Q: What surface does the binder cover on the helicase ATP-binding domain of barley mild mosaic virus genome polyprotein 1?

Target: SMAQEAKQWSQVVGHTGSGKSTRLPTAYANCLKGLAGRKKNVLVCEPTRAATVNVTSGISQNFGRLVYGRHEGWSNLGDKTIQVMTYGSALAAWKVDNKFLSQFDAVFLDESHLITTHALVFESICQEVTNVRKFYVSATPRDGKKCPEAVRRYEIKTV

Starting binder: MTKEEIKEKIEEMIELFREQLEILKGKDSFFYILAEIRLRSMLFLKEKFDNGEEIDEEFLDEQTQAGEDLYKEVKEKYQ

This is the structural model for those sequences.
Amino acid sequence: SMAQEAKQWSQVVGHTGSGKSTRLPTAYANCLKGLAGRKKNVLVCEPTRAATVNVTSGISQNFGRLVYGRHEGWSNLGDKTIQVMTYGSALAAWKVDNKFLSQFDAVFLDESHLITTHALVFESICQEVTNVRKFYVSATPRDGKKCPEAVRRYEIKTV
Amino acid sequence: MTKEEIKEKIEEMIELFREQLEILKGKDSFFYILAEIRLRSMLFLKEKFDNGEEIDEEFLDEQTQAGEDLYKEVKEKYQ
């Protein structure tokens, strides 16, 4: 059967330009569209407004549809199957509705090697949600350090 | 497609993705996760098929094509 292990997170390391922030969410969402009984949406979190816009555009090219992107000063009318937000916007959405994360099958935490207040807080919130797969995406692995303590209670895959 | 053709294609793709995971193990986490995602979708389809559920042939064809494209990309990079 399909593995039912509680795989809470995976670390993905890829060089700049590898498509890790666009191809992965696209592949994941495409695989979900044919899976009855699964949540259909994925979330991509970016550290900056510029990254949100760029990743939204790149995913739209790969996904074949205009993808929903937003930050404090901008939003579009894209397909919400893949939602691209800054960490700040995602945290704000969660504060308004504590069930915000329940709509997603997976969350892609982009540039996870960058330590910002919003990213640290939102990552902590994501770690407490057990029915959402988490992908920590970065250009470099976290040096000598593992994912946050709450995540280390589950099997960890690294390359 | 007949039911037998669908079964054979699903099983063939499962074998292909398992092979890709072995090639990529310890080499490339990006391609490894892509292959794992594809394998999970095929395992889900196999479960549906084994339970007698109808299989969306268009979805199967899309996943098959994407998997074959990924397989070629992996072979070019790591073989």

A: The 79-residue minibinder covers a target helix, the neighboring strands and nearby loops, mainly with its second helix. All structures and effects on binding here are computed, with no experimental test.

Q: Would you keep or drop a variant with lysine in place of the binder's Tyr32?

A: Drop it; predicted binding falls below the starting design's. Tyr32 has no steady target contact, yet with lysine no reliable bound arrangement emerges. The contacts don't explain why.

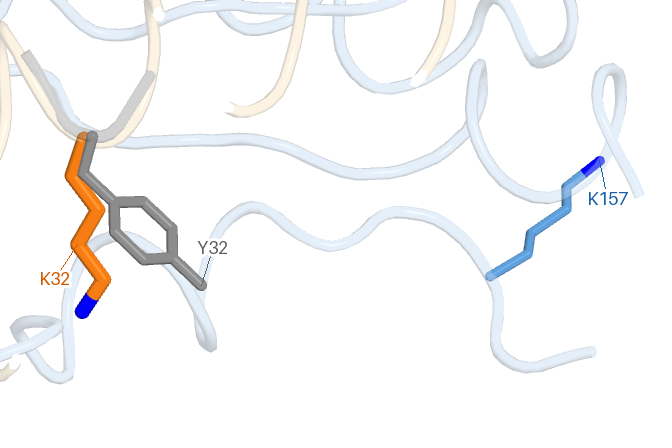
Lysine in place of Tyr32 near target Lys157, with the old side chain gray, the new one orange and target residues blue. These views use one predicted model apiece and draw its polar contacts as dashes; the text follows the consensus of the predictions, so the two can differ.

Q: Does combining leucine in place of Arg38, tryptophan in place of Phe44 and aspartate in place of Glu62 hurt or help?

A: It hurts predicted binding, and the binder's placement becomes uncertain. Originally, Arg38 grazes the target helix, Phe44 rests on target Leu35, and Glu62 forms a salt bridge with target Lys33. No single mutation can be blamed.

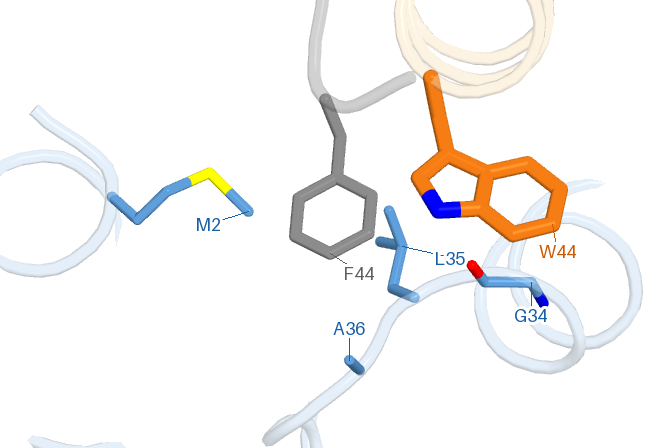
Tryptophan in place of Phe44, near target Gly34, Leu35 and Ala36.

Q: Would ordering lysine in place of Arg40 give me a better binder?

A: No, a worse one is predicted, although binder Phe44 gains contact with target Ala36. Both side chains put positive charge near target Arg133, so any repulsion remains.

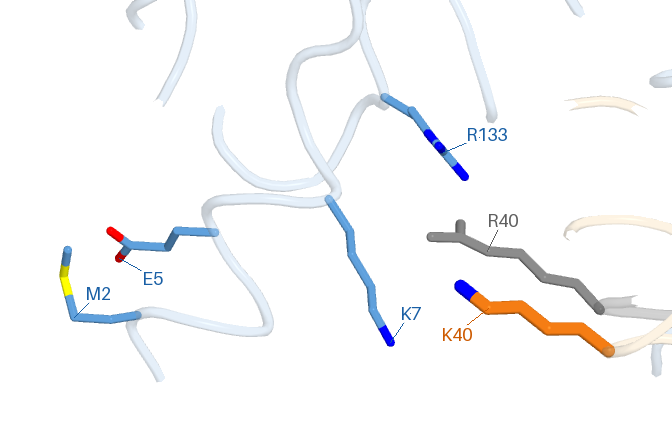
Lysine in place of Arg40, near target Glu5, Lys7 and Arg133.

Q: Keep or drop tyrosine in place of Ile33?

A: Keep it; predicted binding improves greatly, making this the best design so far. Isoleucine touches target Leu24 and Phe135, whereas tyrosine reaches Ser10, Phe135 and Val159, and binder Ile37 picks up Leu24. The larger ring probably covers the strands more fully.

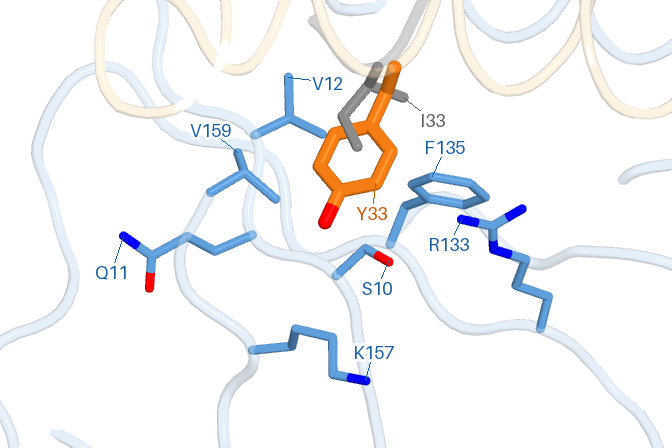
Tyrosine in place of Ile33, near target Ser10, Phe135 and Val159.

Q: Say whether asparagine in place of Leu70 hurts or helps.

A: It hurts badly in the model. Either residue only brushes target Arg23, but binder Leu34 loses its contact with that arginine. Leucine may support the binder's helix packing, which a polar side chain would do poorly.

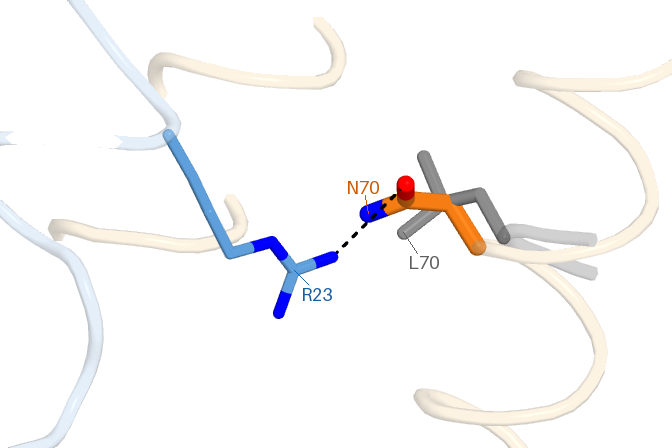
Asparagine in place of Leu70, near target Arg23.

Q: Would leucine in place of Tyr32 give me a better binder?

A: No, it is expected to be much worse. Tyr32 now lies against target Val159, and with leucine no dependable binding position is found. Since lysine also fares poorly, the ring may help shape this part of the binder.

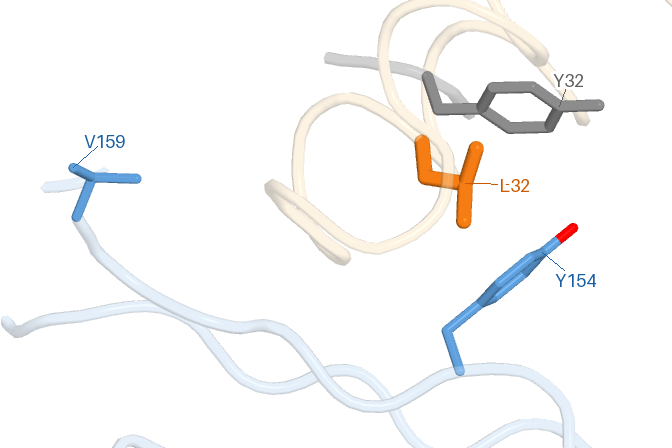
Leucine in place of Tyr32, near target Tyr154 and Val159.

Q: Would you keep methionine in place of Glu36?

A: Drop it; modeled binding suffers heavily. Glutamate forms a salt bridge with target Arg133, while uncharged methionine finds no steady partner. Binder Tyr33 gains contact with target Val12, apparently too little to compensate.

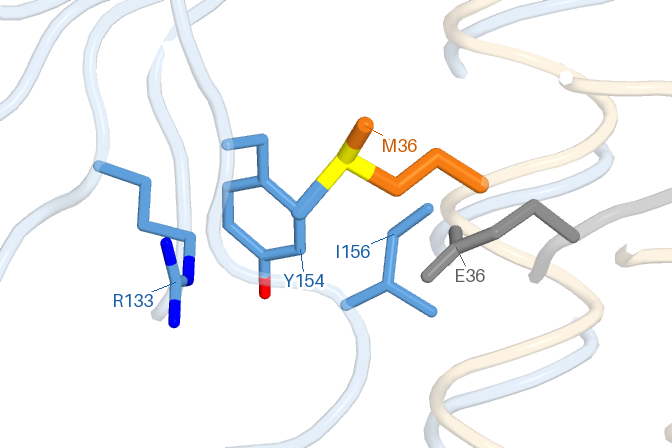
Methionine in place of Glu36, near target Arg133, Tyr154 and Ile156.

Q: Do lysine in place of Glu12, tyrosine in place of Arg38 and lysine in place of Gln65 together hurt or help?

A: They help predicted binding, and all carry forward. Positions 12 and 65 have no steady target contact before or after. Tyr38 settles on target Ala27, which arginine only skims. Binder Ile37 also gains Ala27, and Tyr33 hydrogen-bonds to target Ser10 and touches Val12, though binder Ser41 loses its packing on target Cys31. The credit can't be divided.

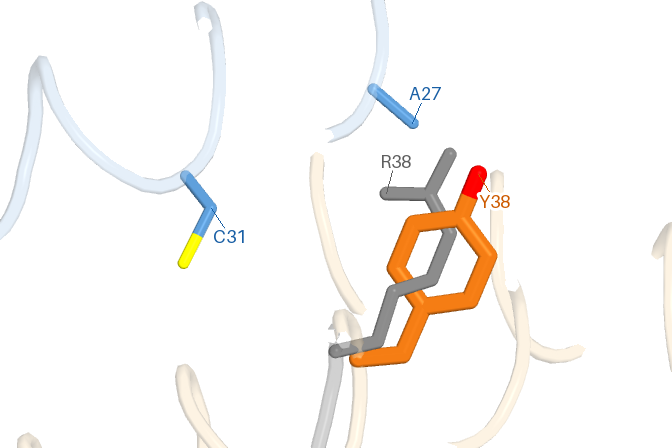
Tyrosine in place of Arg38, near target Ala27 and Cys31.

Q: Would ordering tyrosine in place of Glu36, alanine in place of Ile37 and threonine in place of Phe59 get me a better binder?

A: No, a far worse one is predicted. The binder shifts and loses its salt bridge to target Arg133. Ile37 spans target Leu24, Ala27, Tyr28 and Cys31, but alanine reaches only Ala27. Threonine loses Phe59's hold on target Cys31 and Gly34. Any of these losses could contribute.

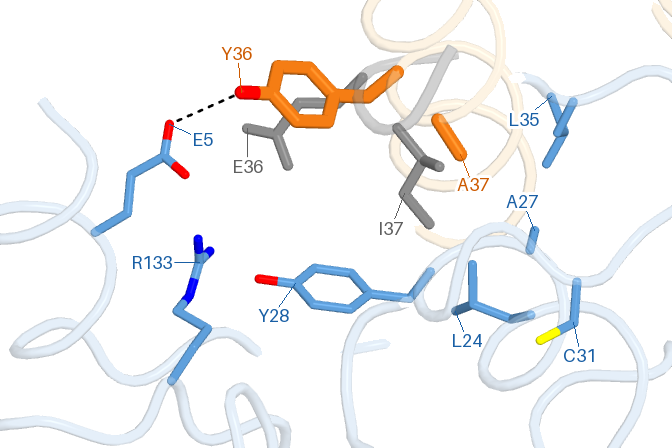
Alanine in place of Ile37 and tyrosine in place of Glu36, near target Ala27, Cys31 and Arg133.

Q: Keep or drop asparagine in place of Tyr33?

A: Drop it; computed binding falls sharply. The binder moves, and of tyrosine's target partners asparagine retains only Val12, losing Ser10, Leu24, Phe135 and Val159. It is probably too short and polar for this patch.

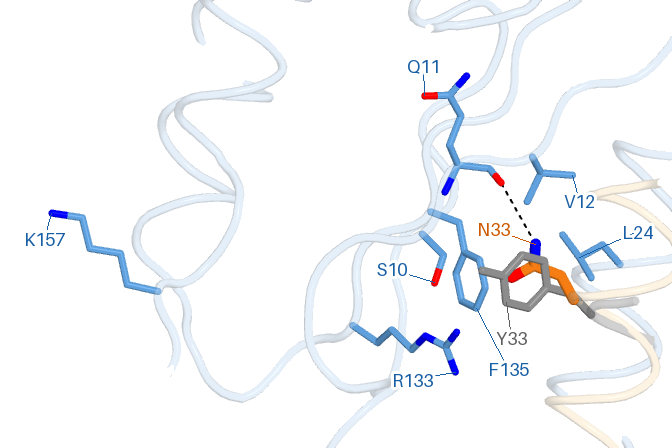
Asparagine in place of Tyr33, near target Ser10, Val12 and Phe135.

Q: Do histidine in place of Ile37, tryptophan in place of Phe59 and lysine in place of Glu73 hurt or help?

A: They hurt predicted binding severely, leaving no trustworthy bound arrangement. Ile37 and Phe59 both cover target Cys31, and Glu73 pairs with target Arg23. Lysine could repel that arginine, but its effect isn't isolated.

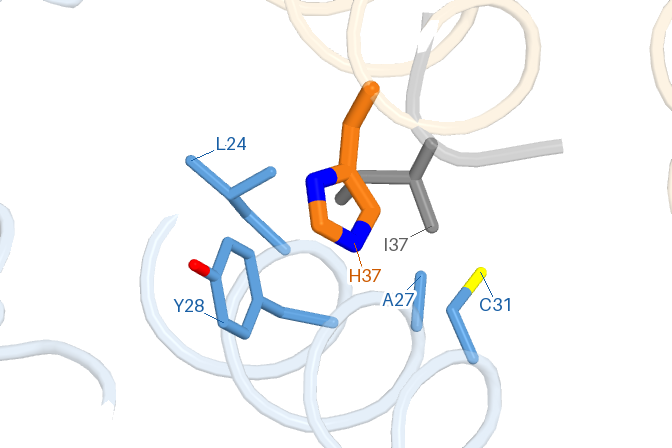
Histidine in place of Ile37, near target Leu24, Ala27, Tyr28 and Cys31.

Q: Would glutamine in place of Ser29, phenylalanine in place of Tyr33 and leucine in place of Ile37 make a better binder?

A: No, a much worse one in the model. The binder shifts, and the hydrogen bonds from Ser29 to target Val13's backbone and from Tyr33 to target Ser10 disappear. Leu37 misses target Leu24, and binder Glu36 loses target Arg133. These changes may compound one another.

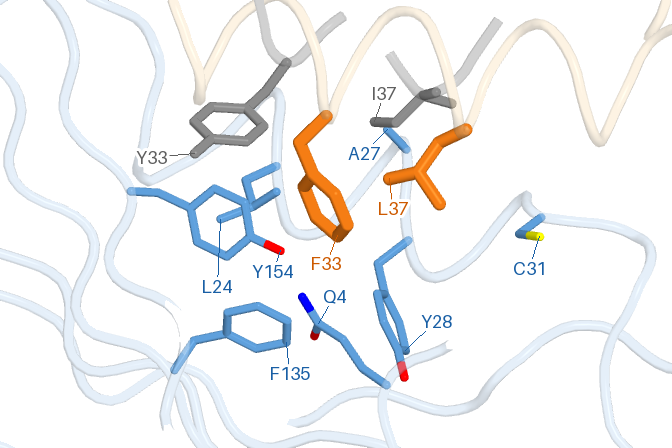
Phenylalanine in place of Tyr33 and leucine in place of Ile37, near target Leu24, Tyr28 and Phe135.

Q: Would you keep leucine in place of Glu36?

A: Drop it; expected binding is far weaker. Leucine merely grazes target Glu155 and cannot pair with Arg133, while binder Tyr32 and Tyr33 leave target Val159. As with methionine, the missing negative charge is the likely cause.

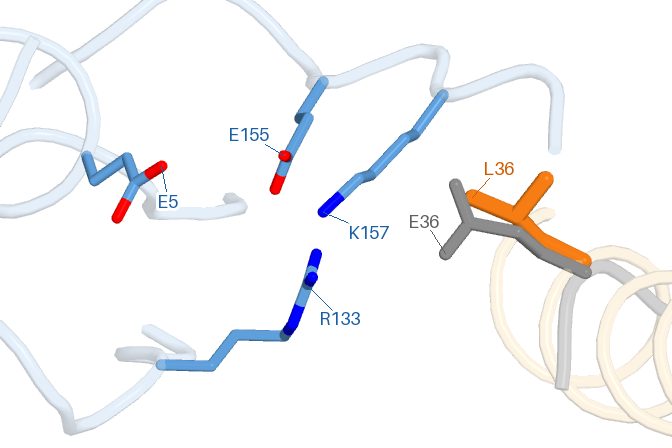
Leucine in place of Glu36, near target Arg133 and Glu155.

Q: Do glutamate in place of Ser29, tryptophan in place of Tyr33 and tyrosine in place of Phe44 hurt or help?

A: They hurt greatly, by prediction. Glu29 preserves the backbone hydrogen bond to target Val13, and Tyr44 adds one to target Ala36. However, Trp33 loses the bond to target Ser10 and touches Arg133, whose salt bridge with binder Glu36 disappears. Crowding is a plausible but unproven cause.

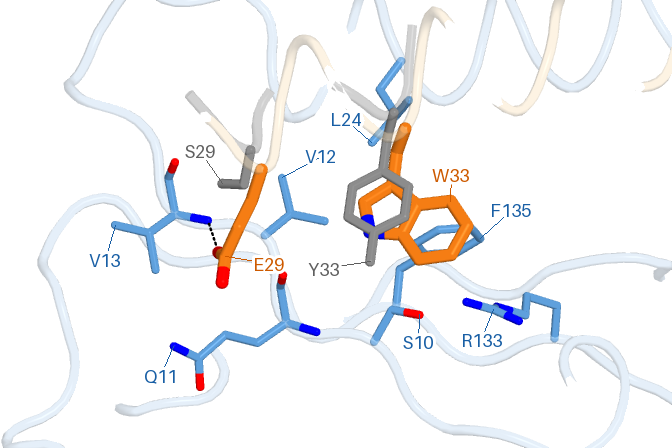
Tryptophan in place of Tyr33 and glutamate in place of Ser29, near target Ser10, Val13 and Arg133.

Q: Would ordering just phenylalanine in place of Tyr33 give me a better binder?

A: No, a worse one is predicted. The ring still meets target Ser10, Val12 and Phe135, but loses Leu24, Val159 and the hydrogen bond to Ser10. This suggests that tyrosine's hydroxyl helps anchor it.

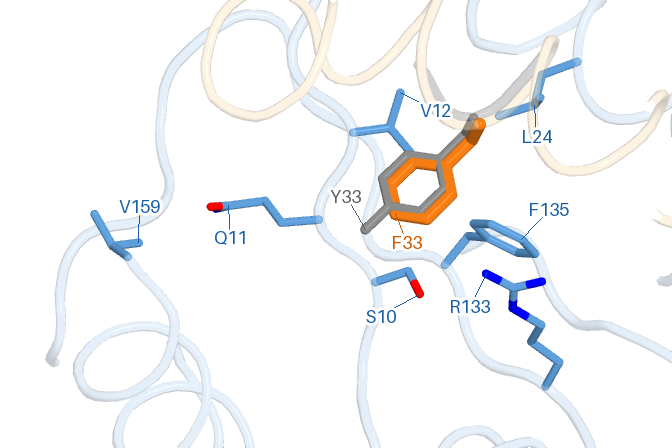
Phenylalanine in place of Tyr33, near target Ser10, Val12 and Phe135.

Q: Keep or drop leucine in place of Phe30?

A: Keep it; modeled binding improves, so this becomes the best design so far. Leucine retains target Val12, Ser18, Gly19, Lys20 and Leu24 but gives up Arg23, and binder Ile37 loses target Leu24. The smaller side chain may sit more comfortably against the loop, though the contacts alone don't explain the gain.

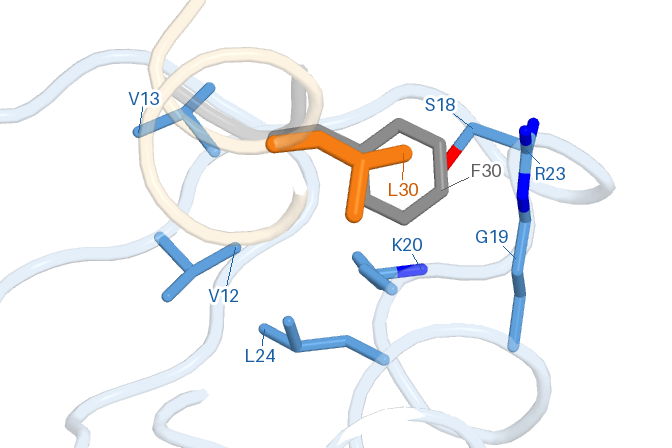
Leucine in place of Phe30, near target Val12, Gly19, Lys20 and Leu24.

Q: Do glutamate in place of Leu16, leucine in place of Ser41 and asparagine in place of Glu62 hurt or help?

A: They hurt predicted binding badly. Leu41 packs against target Cys31, Gly34 and Leu35, where serine hardly reaches Cys31, but binder Tyr38 leaves target Ala27 and binder Arg40 loses a salt bridge to target Asp105. Positions 16 and 62 have no steady target contact either way. A charge replacing Leu16 might disturb the binder's fold, but the cause is unresolved.

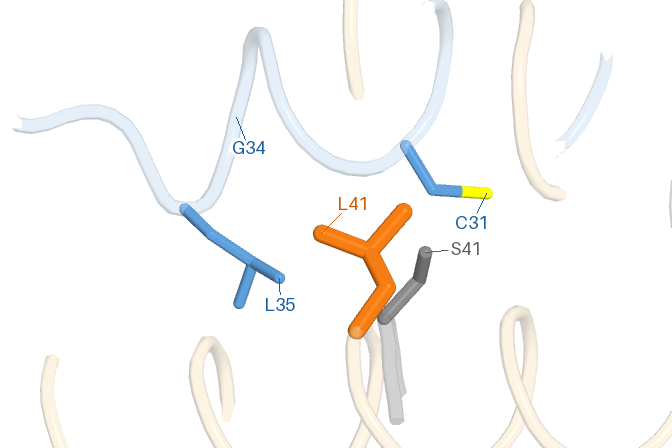
Leucine in place of Ser41, near target Cys31, Gly34 and Leu35.

Q: Which design is best overall?

A: The one carrying Lys12, Leu30, Tyr33, Tyr38 and Lys65. It is predicted to bind far better than the starting design, with a confidently modeled interface.

Final binder: MTKEEIKEKIEKMIELFREQLEILKGKDSLFYYLAEIYLRSMLFLKEKFDNGEEIDEEFLDEQTKAGEDLYKEVKEKYQ

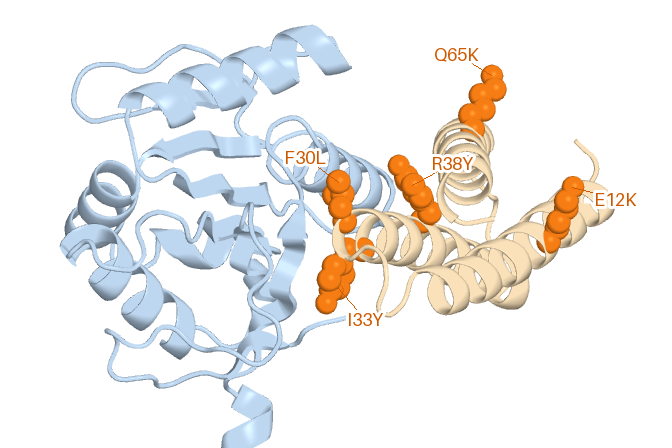
The final complex, with the target pale blue, the binder pale orange and side chains that differ from the start as orange spheres.

Q: What does this target want from a binder?

A: The predictions favor tyrosine at binder position 33, covering target Val12, Phe135 and Val159 and hydrogen-bonding to Ser10. They also favor glutamate at 36 for target Arg133, leucine over phenylalanine at 30 against the loop, and keeping binder Tyr32, Arg40 and Leu70.

Less certainly, since these change only in combinations, they favor nonpolar or aromatic side chains at binder positions 37, 38, 44 and 59 along the target helix and following loop, binder Ser29 by target Val13, and binder Glu73 opposite target Arg23.

They argue against removing the ring at 32, the ring or hydroxyl at 33, or the negative charge at 36, and against putting a polar residue at 70.